Engineer: The target is the cellobiose-specific IIA component of an Enterococcus PTS system, and the binder is a nanobody.

Target sequence: MENKLVEEDWIIGLILQGGSARSLAMQAIDQASIGQYQQSEALMSQAHEALSIAHDYHSLLTHETIEEAVLPTPLLLMHGQDHLMSAITTIDMADRMILLYRRLDKGGI

Starting nanobody: QVQLQESGGGLVQAGGSLRLSCAVSGSTSGIIVLGWYRQAPGKQREFVASITRHGILAYRDSVKGRFTISRDNAKNTVYLQMNSLKPEDTAVYYCNALKRIGSNPFRYDSYWGQGTQVTVSS

A model of the two together, with the target as the first chain:
Amino acid sequence: MENKLVEEDWIIGLILQGGSARSLAMQAIDQASIGQYQQSEALMSQAHEALSIAHDYHSLLTHETIEEAVLPTPLLLMHGQDHLMSAITTIDMADRMILLYRRLDKGGI
Amino acid sequence: QVQLQESGGGLVQAGGSLRLSCAVSGSTSGIIVLGWYRQAPGKQREFVASITRHGILAYRDSVKGRFTISRDNAKNTVYLQMNSLKPEDTAVYYCNALKRIGSNPFRYDSYWGQGTQVTVSS
């Protein structure tokens, strides 16, 4: 019987949840661009939840790496981390872009 | 700044059960994984079970089906239900918390309890 943790499911979870978080943030920007701010806020809430779940998977991967002193499969972990970092950046920028759309609606000429 | 206090260890005969508890206190926001590790004399500390903030579970293969990790957020307590205990489960069991620092996914603090002895006799 194998004594190691199931790393493949965690990497898949990291990639899927990170990708979902990014996609939801992009959709939130799209909704804000057409003035649908309630829908935009709902999509951002979903993006933050997906990002939070991606962090859970990432913490499992990095905690085992730290405690086991064994490097994971570098390419797959790097790919998952790229998705996570892309999601973080996209959500941060989406917040700012949605604020910009709201300001254009309220105060722009 | 996170404090972990284990309890529930003791002496039990093979086939018996114990429930370990870990009270979590202090600066607990940012904790993303709570878990149990064990260390037998002369051996390295080994992973037993963990639960993430969102309830994603992980178990060492040798304890699957026998041990169950759970948490009670209202009491800030994580539990390890140990059934069908075997002499090879004899160890000091440690509670562990992994806390993410800020938004950086590569920065963590790890916190450990003092441990509780579990002894399984034949």

How does it sit?

Analyst: All structures and binding effects here are computational predictions, not laboratory measurements. Numbering runs sequentially along each chain, not by an antibody scheme.

The nanobody lies along a target helix spanning Ser52 to Thr62. In CDR2, its Thr52, Arg53 and His54 gather around target Asp56. CDR1's Val33 rests on target Leu60, and framework Tyr37 hydrogen-bonds to target His63. In CDR3, Pro105, Phe106 and Tyr108 surround target His58, with the first two also reaching a second helix around Gln81 to Met85.

Engineer: What happens with Pro105 to Ala and Ser110 to Thr?

Analyst: The pair is predicted to be damaging. Pro105 lies against target Leu84 and Met85, while Ser110 only grazes target His63. The variant cannot be placed reliably. Losing proline's rigid ring may loosen CDR3, but the substitutions are not separated.

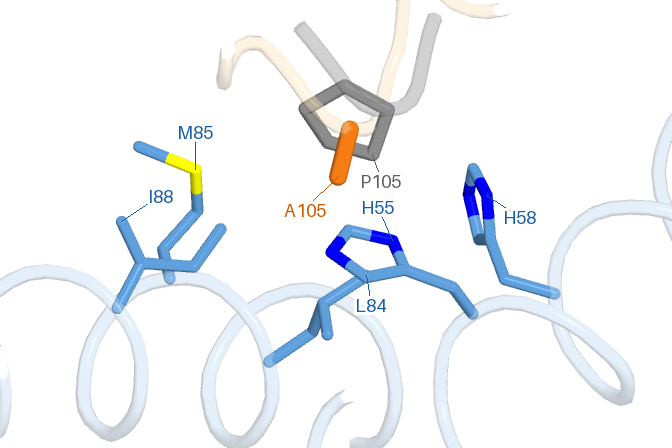
Pro105 to Ala near target His58, Leu84 and Met85, with the old side chain gray, the new one orange and target residues blue. In every panel, a dashed line is a polar contact in that particular model; the text follows the consensus of the predictions, so the two can differ.

Engineer: And His54 to Gln with Phe106 to Ser?

Analyst: This is predicted to be harmful. His54 hydrogen-bonds to target Ser52 and Asp56, and Phe106 covers target His58 and Gln81. No dependable pose emerges. Glutamine may put its polar groups out of register, or serine may leave too much surface uncovered.

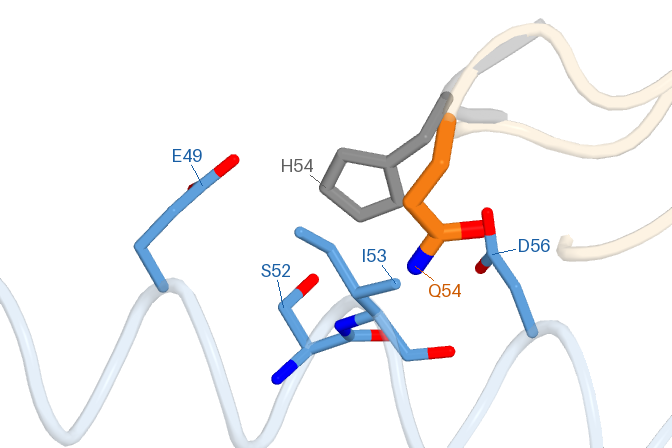
His54 to Gln, laid onto the earlier design's pose, near target Ser52, Ile53 and Asp56.

Engineer: What about Val33 to Ile with Arg100 to Gln?

Analyst: That combination is predicted to be beneficial, and it becomes the working design. Ile33 keeps valine's contact with target Leu60 and extends to Ser59. Gln100 only brushes target His55, which arginine leaned on. Elsewhere, Pro105 reaches target Ile88 and Tyr108 gains a hydrogen bond to target Ser59. Isoleucine's extra carbon plausibly improves the fit, though either substitution could be responsible.

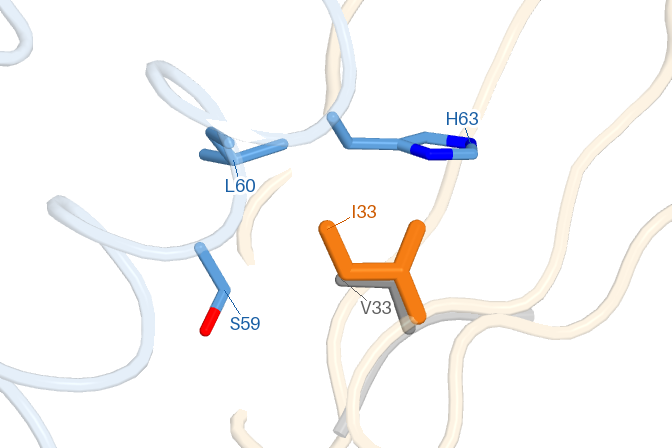
Val33 to Ile beside target Ser59, Leu60 and His63.

Engineer: How does Arg53 to Ser fare?

Analyst: It is predicted to be severely deleterious. Arginine makes a salt bridge with target Asp56 and a hydrogen bond to target Ser52. The variant has no reliable placement, and serine is probably too short to replace those links.

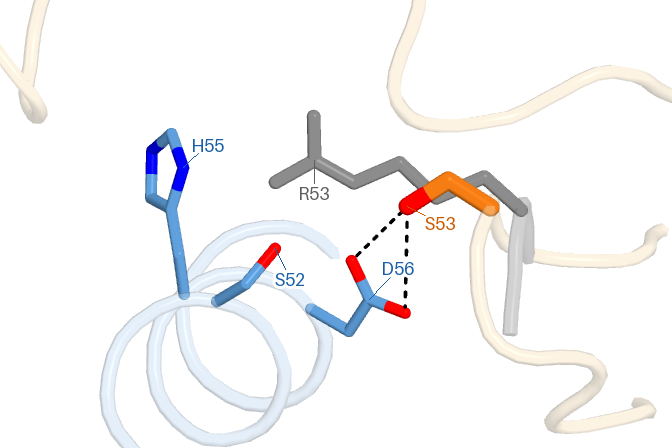
Arg53 to Ser beside target Ser52, His55 and Asp56.

Engineer: And Ile32 to Leu?

Analyst: The swap is predicted to be neutral, so the working design keeps isoleucine. Leucine trades contact with target Asp56 for His55 and Ser59. Tyr108 settles against target His58 but loses its bond to Ser59. These exchanges seem to cancel.

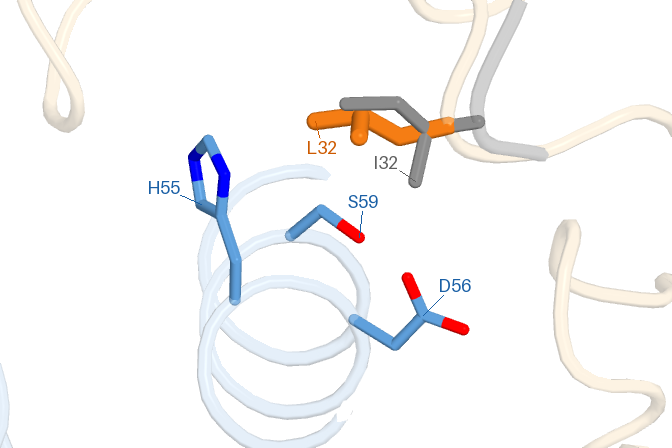
Ile32 to Leu beside target His55, Asp56 and Ser59.

Engineer: What does Arg53 to Gln do?

Analyst: It is predicted to be tolerated, without being carried forward. Glutamine retains the bond to target Ser52 and replaces the Asp56 salt bridge with a hydrogen bond. Reaching both partners apparently matters more than carrying a positive charge.

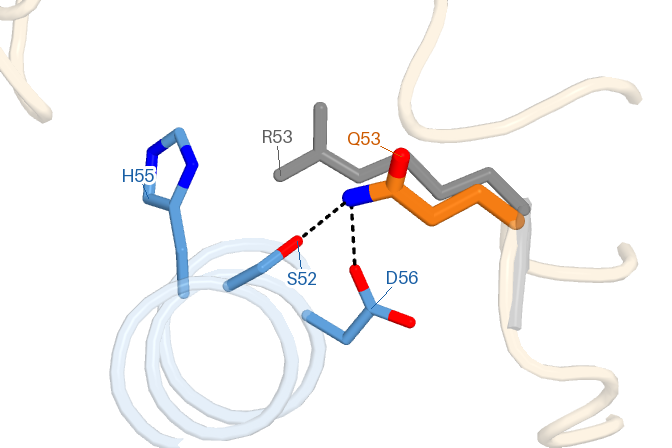
Arg53 to Gln beside target Ser52, His55 and Asp56.

Engineer: Take Leu98 to Ile with Tyr108 to Phe.

Analyst: Together they are predicted to be very harmful. Leu98 touches target His63, and Tyr108 hydrogen-bonds to target His58 and Ser59. The variant's position is too uncertain to read contacts from. Phenylalanine lacks tyrosine's hydroxyl, while isoleucine branches closer to the backbone than leucine, and either could matter.

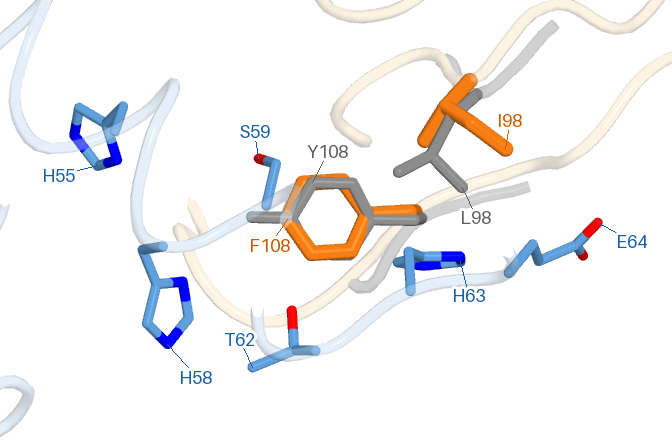
Leu98 to Ile and Tyr108 to Phe near target His58, Ser59 and His63.

Engineer: And Ile56 to Val with Tyr108 to Phe?

Analyst: This too is predicted to be highly damaging, with no trustworthy pose. Valine shortens a side chain that rests on target Tyr57 and Leu60. Both pairs remove the Tyr108 hydroxyl, which makes that loss a likely contributor, although it is never examined alone.

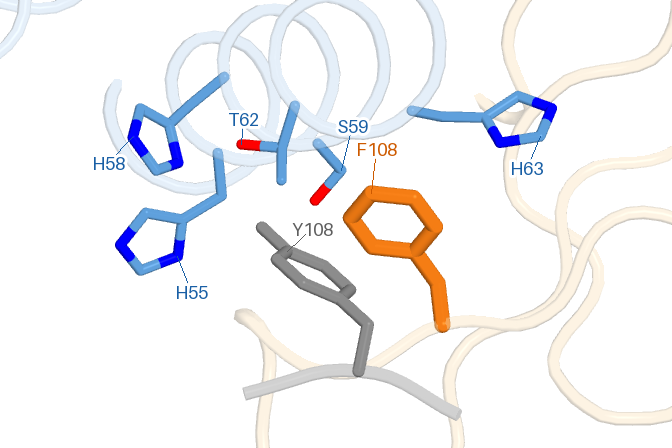
Tyr108 to Phe near target His55, His58 and Ser59.

Engineer: How about Arg53 to Tyr?

Analyst: Tyrosine is predicted to be deleterious. Arginine's links to target Ser52 and Asp56 give way to an unsettled complex. A stiff ring presumably cannot position its hydroxyl as arginine and glutamine position their polar tips.

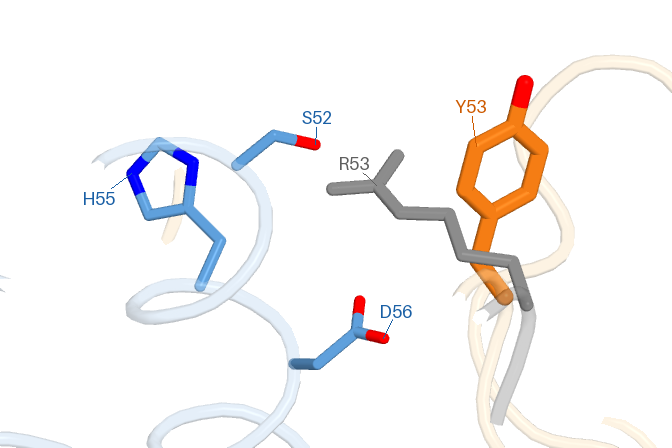
Arg53 to Tyr beside target Ser52, His55 and Asp56.

Engineer: What of Ile32 to Tyr with Phe106 to Asp?

Analyst: The variant is predicted to be severely harmful. In the working design, Ile32 meets target Asp56 and Phe106 lies on target His58 and Met85. No convincing arrangement appears afterward. Tyrosine may crowd the helix, and aspartate would bring charge to a partly greasy patch.

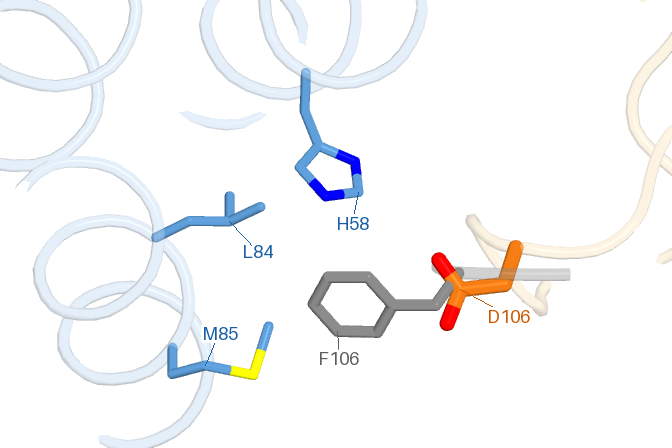
Phe106 to Asp beside target His58, Leu84 and Met85.

Engineer: And Phe106 to Met?

Analyst: That is predicted to be harmless, and phenylalanine stays. Methionine keeps the contact with target His58 but gives up Met85. A sizeable nonpolar side chain seems sufficient here, even without a ring.

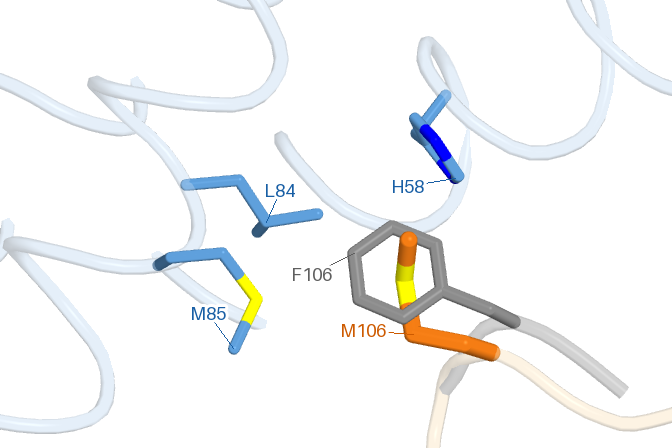
Phe106 to Met beside target His58, Leu84 and Met85.

Engineer: What comes of Ile33 to Leu with Ile56 to Glu?

Analyst: They are predicted to be strongly deleterious. Both isoleucines touch target Leu60, with Ile33 also on Ser59 and Ile56 on Tyr57. The variant cannot be docked with confidence. Burying glutamate against that hydrophobic surface would be costly, but leucine's different shape may contribute too.

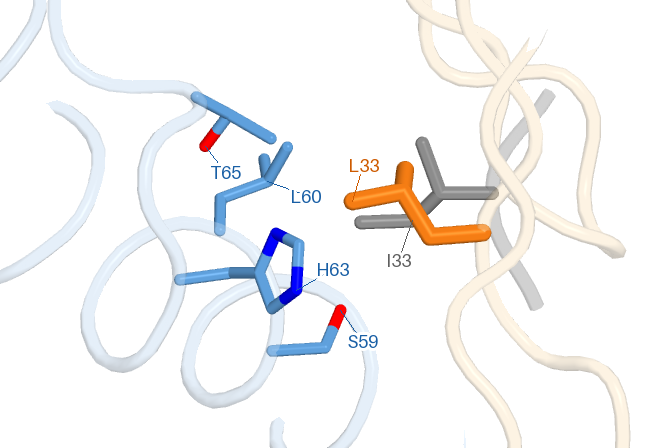
Ile33 to Leu near target Ser59, Leu60 and His63.

Engineer: Consider His54 to Asp with Ser110 to Arg.

Analyst: The pair is predicted to be neutral and is not kept. Asp54 preserves the hydrogen bond to target Ser52 and the backbone bond to Asp56, but loses histidine's other bond to Asp56 and sets two negative charges close together. Where Ser110 has no steady contact, arginine forms a salt bridge with target Glu64 and bonds to the His63 backbone. A gain there may mask a cost at position 54.

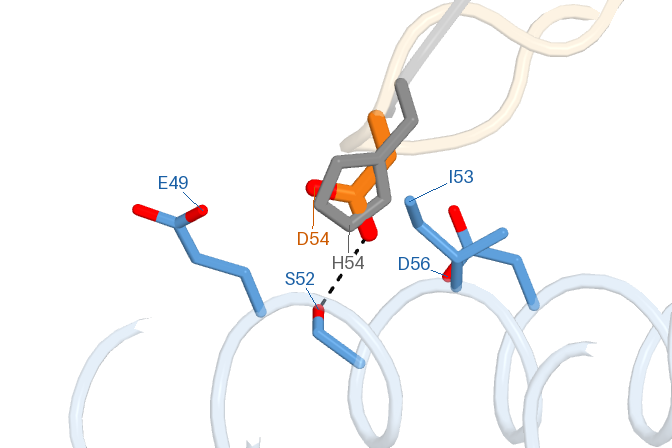
His54 to Asp beside target Ser52, Ile53 and Asp56.

Engineer: And His54 to Asn?

Analyst: Asparagine is predicted to be advantageous and joins the working design. It retains histidine's hydrogen bonds to target Ser52 and Asp56, stays against Ile53, and adds a bond to the Ser52 backbone. Meanwhile Tyr108 exchanges its bond to target Ser59 for contact with His58. A compact, neutral amide seems to suit position 54, offering aspartate's size without the repulsion.

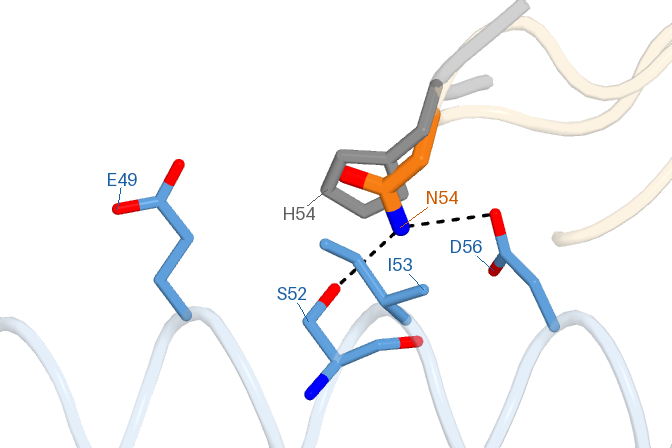
His54 to Asn beside target Ser52, Ile53 and Asp56.

Engineer: What happens with Pro105 to Arg?

Analyst: It is predicted to be very damaging. Proline now rests on target Ile88, with its backbone bonded to target His55. Arginine yields no credible pose. As with the alanine-containing variant, the loop may need proline's constraint, and a long charged chain is also a poor match for Ile88.

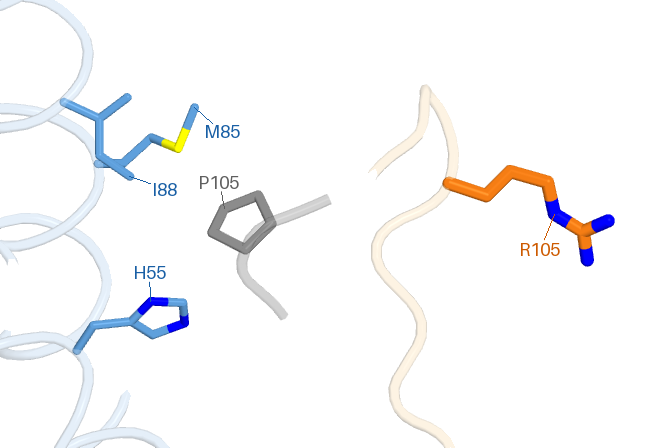
Pro105 to Arg, laid onto the earlier design's pose, near target His55, Met85 and Ile88.

Engineer: And Phe106 to Tyr?

Analyst: That substitution is predicted to be severely harmful. The ring still meets target His58 and Met85, but touches Gln81 instead of Leu84. Elsewhere, Pro105 loses its backbone bond to target His55, Ile32 leaves target Asp56, and Asn54 leaves target Ile53. The added hydroxyl finds no hydrogen-bond partner on the target and may nudge the whole nanobody out of place.

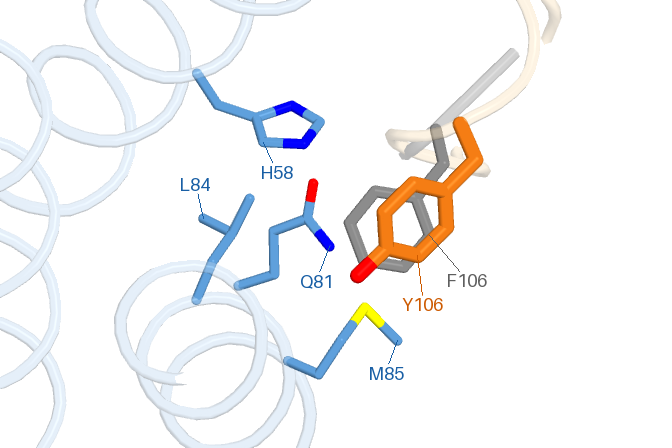
Phe106 to Tyr among target His58, Gln81, Leu84 and Met85.

Engineer: What about Ile32 to Leu with Leu98 to Tyr?

Analyst: This variant is predicted to be helpful and becomes the working design. Leu98 only skims target Ser59, whereas Tyr98 lies against Ser59, Thr62 and His63 and hydrogen-bonds to both the side chain and backbone of Thr62. Leu32 keeps target His55 and Ser59 but drops Asp56. Since Leu32 alone makes little difference in an earlier background, tyrosine filling the space at the helix's end is the likelier cause.

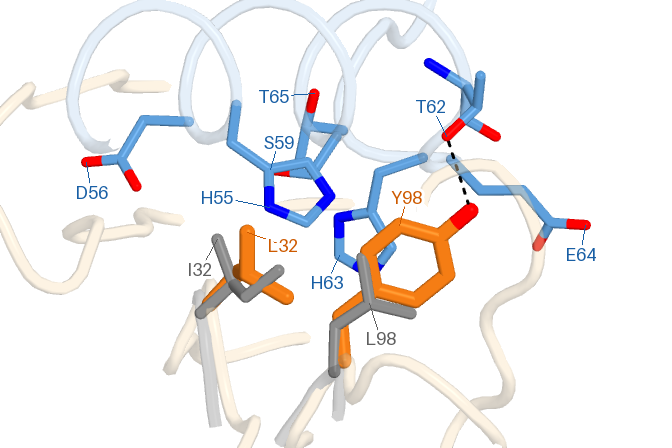
Leu98 to Tyr and Ile32 to Leu near target His55, Ser59, Thr62 and His63.

Engineer: And Ser50 to Arg with Arg53 to Lys?

Analyst: These are predicted to be deleterious, so neither stays. Ser50 hardly reaches target Leu60, while Arg50 lies against it, bonds to His63 and pairs with Glu68. Framework residues gain contacts with target Glu67 and Glu68 too. However, Lys53 only grazes target Asp56, losing arginine's salt bridge and its bonds to Ser52 and His55. Tyr98, Pro105 and Phe106 also lose contacts. The gains near the target's loop apparently fail to offset the losses along its helices, though neither substitution is isolated.

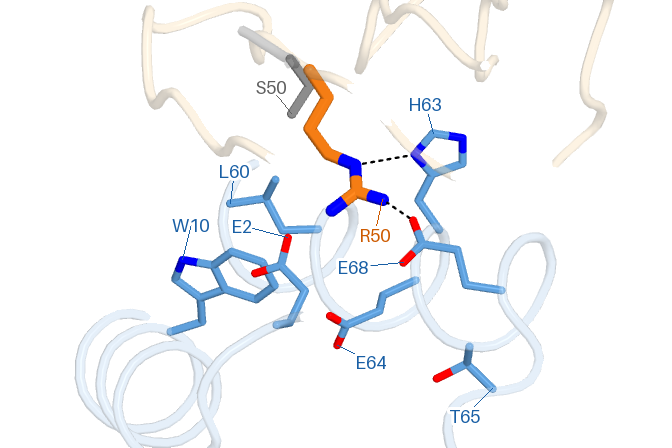
Ser50 to Arg near target Leu60, His63 and Glu68.

Engineer: Which design comes out best?

Analyst: The one carrying Ile32 to Leu, Val33 to Ile, His54 to Asn, Leu98 to Tyr and Arg100 to Gln. It is predicted to be highly advantageous relative to the start, with moderate confidence in the modelled interface.

Final nanobody: QVQLQESGGGLVQAGGSLRLSCAVSGSTSGILILGWYRQAPGKQREFVASITRNGILAYRDSVKGRFTISRDNAKNTVYLQMNSLKPEDTAVYYCNAYKQIGSNPFRYDSYWGQGTQVTVSS

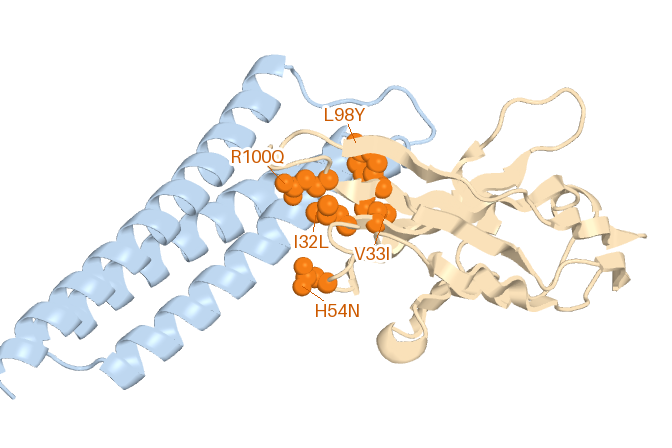
The final complex, with the target pale blue, the binder pale orange and side chains that differ from the start as orange spheres.

Engineer: So what does this target want from a binder?

Analyst: The predictions favor hydrogen bonding around target Ser52 and Asp56, supported by binder Thr52, with arginine or glutamine at binder position 53 and asparagine at 54. Target Tyr57 and Leu60 appear to suit nonpolar partners, here isoleucines at 33 and 56, while position 32 accepts leucine or isoleucine. In CDR3, they favor tyrosine at 98 against target Thr62 and His63, proline at 105, phenylalanine or methionine at 106, and probably tyrosine at 108 for its bonding to target His58.

They argue against serine or tyrosine at 53, arginine at 105 and tyrosine at 106. Less certainly, because the evidence comes from pairs, they disfavor acidic residues at 56 or 106, phenylalanine at 108, and new salt bridges gained at the expense of the contacts around target Asp56.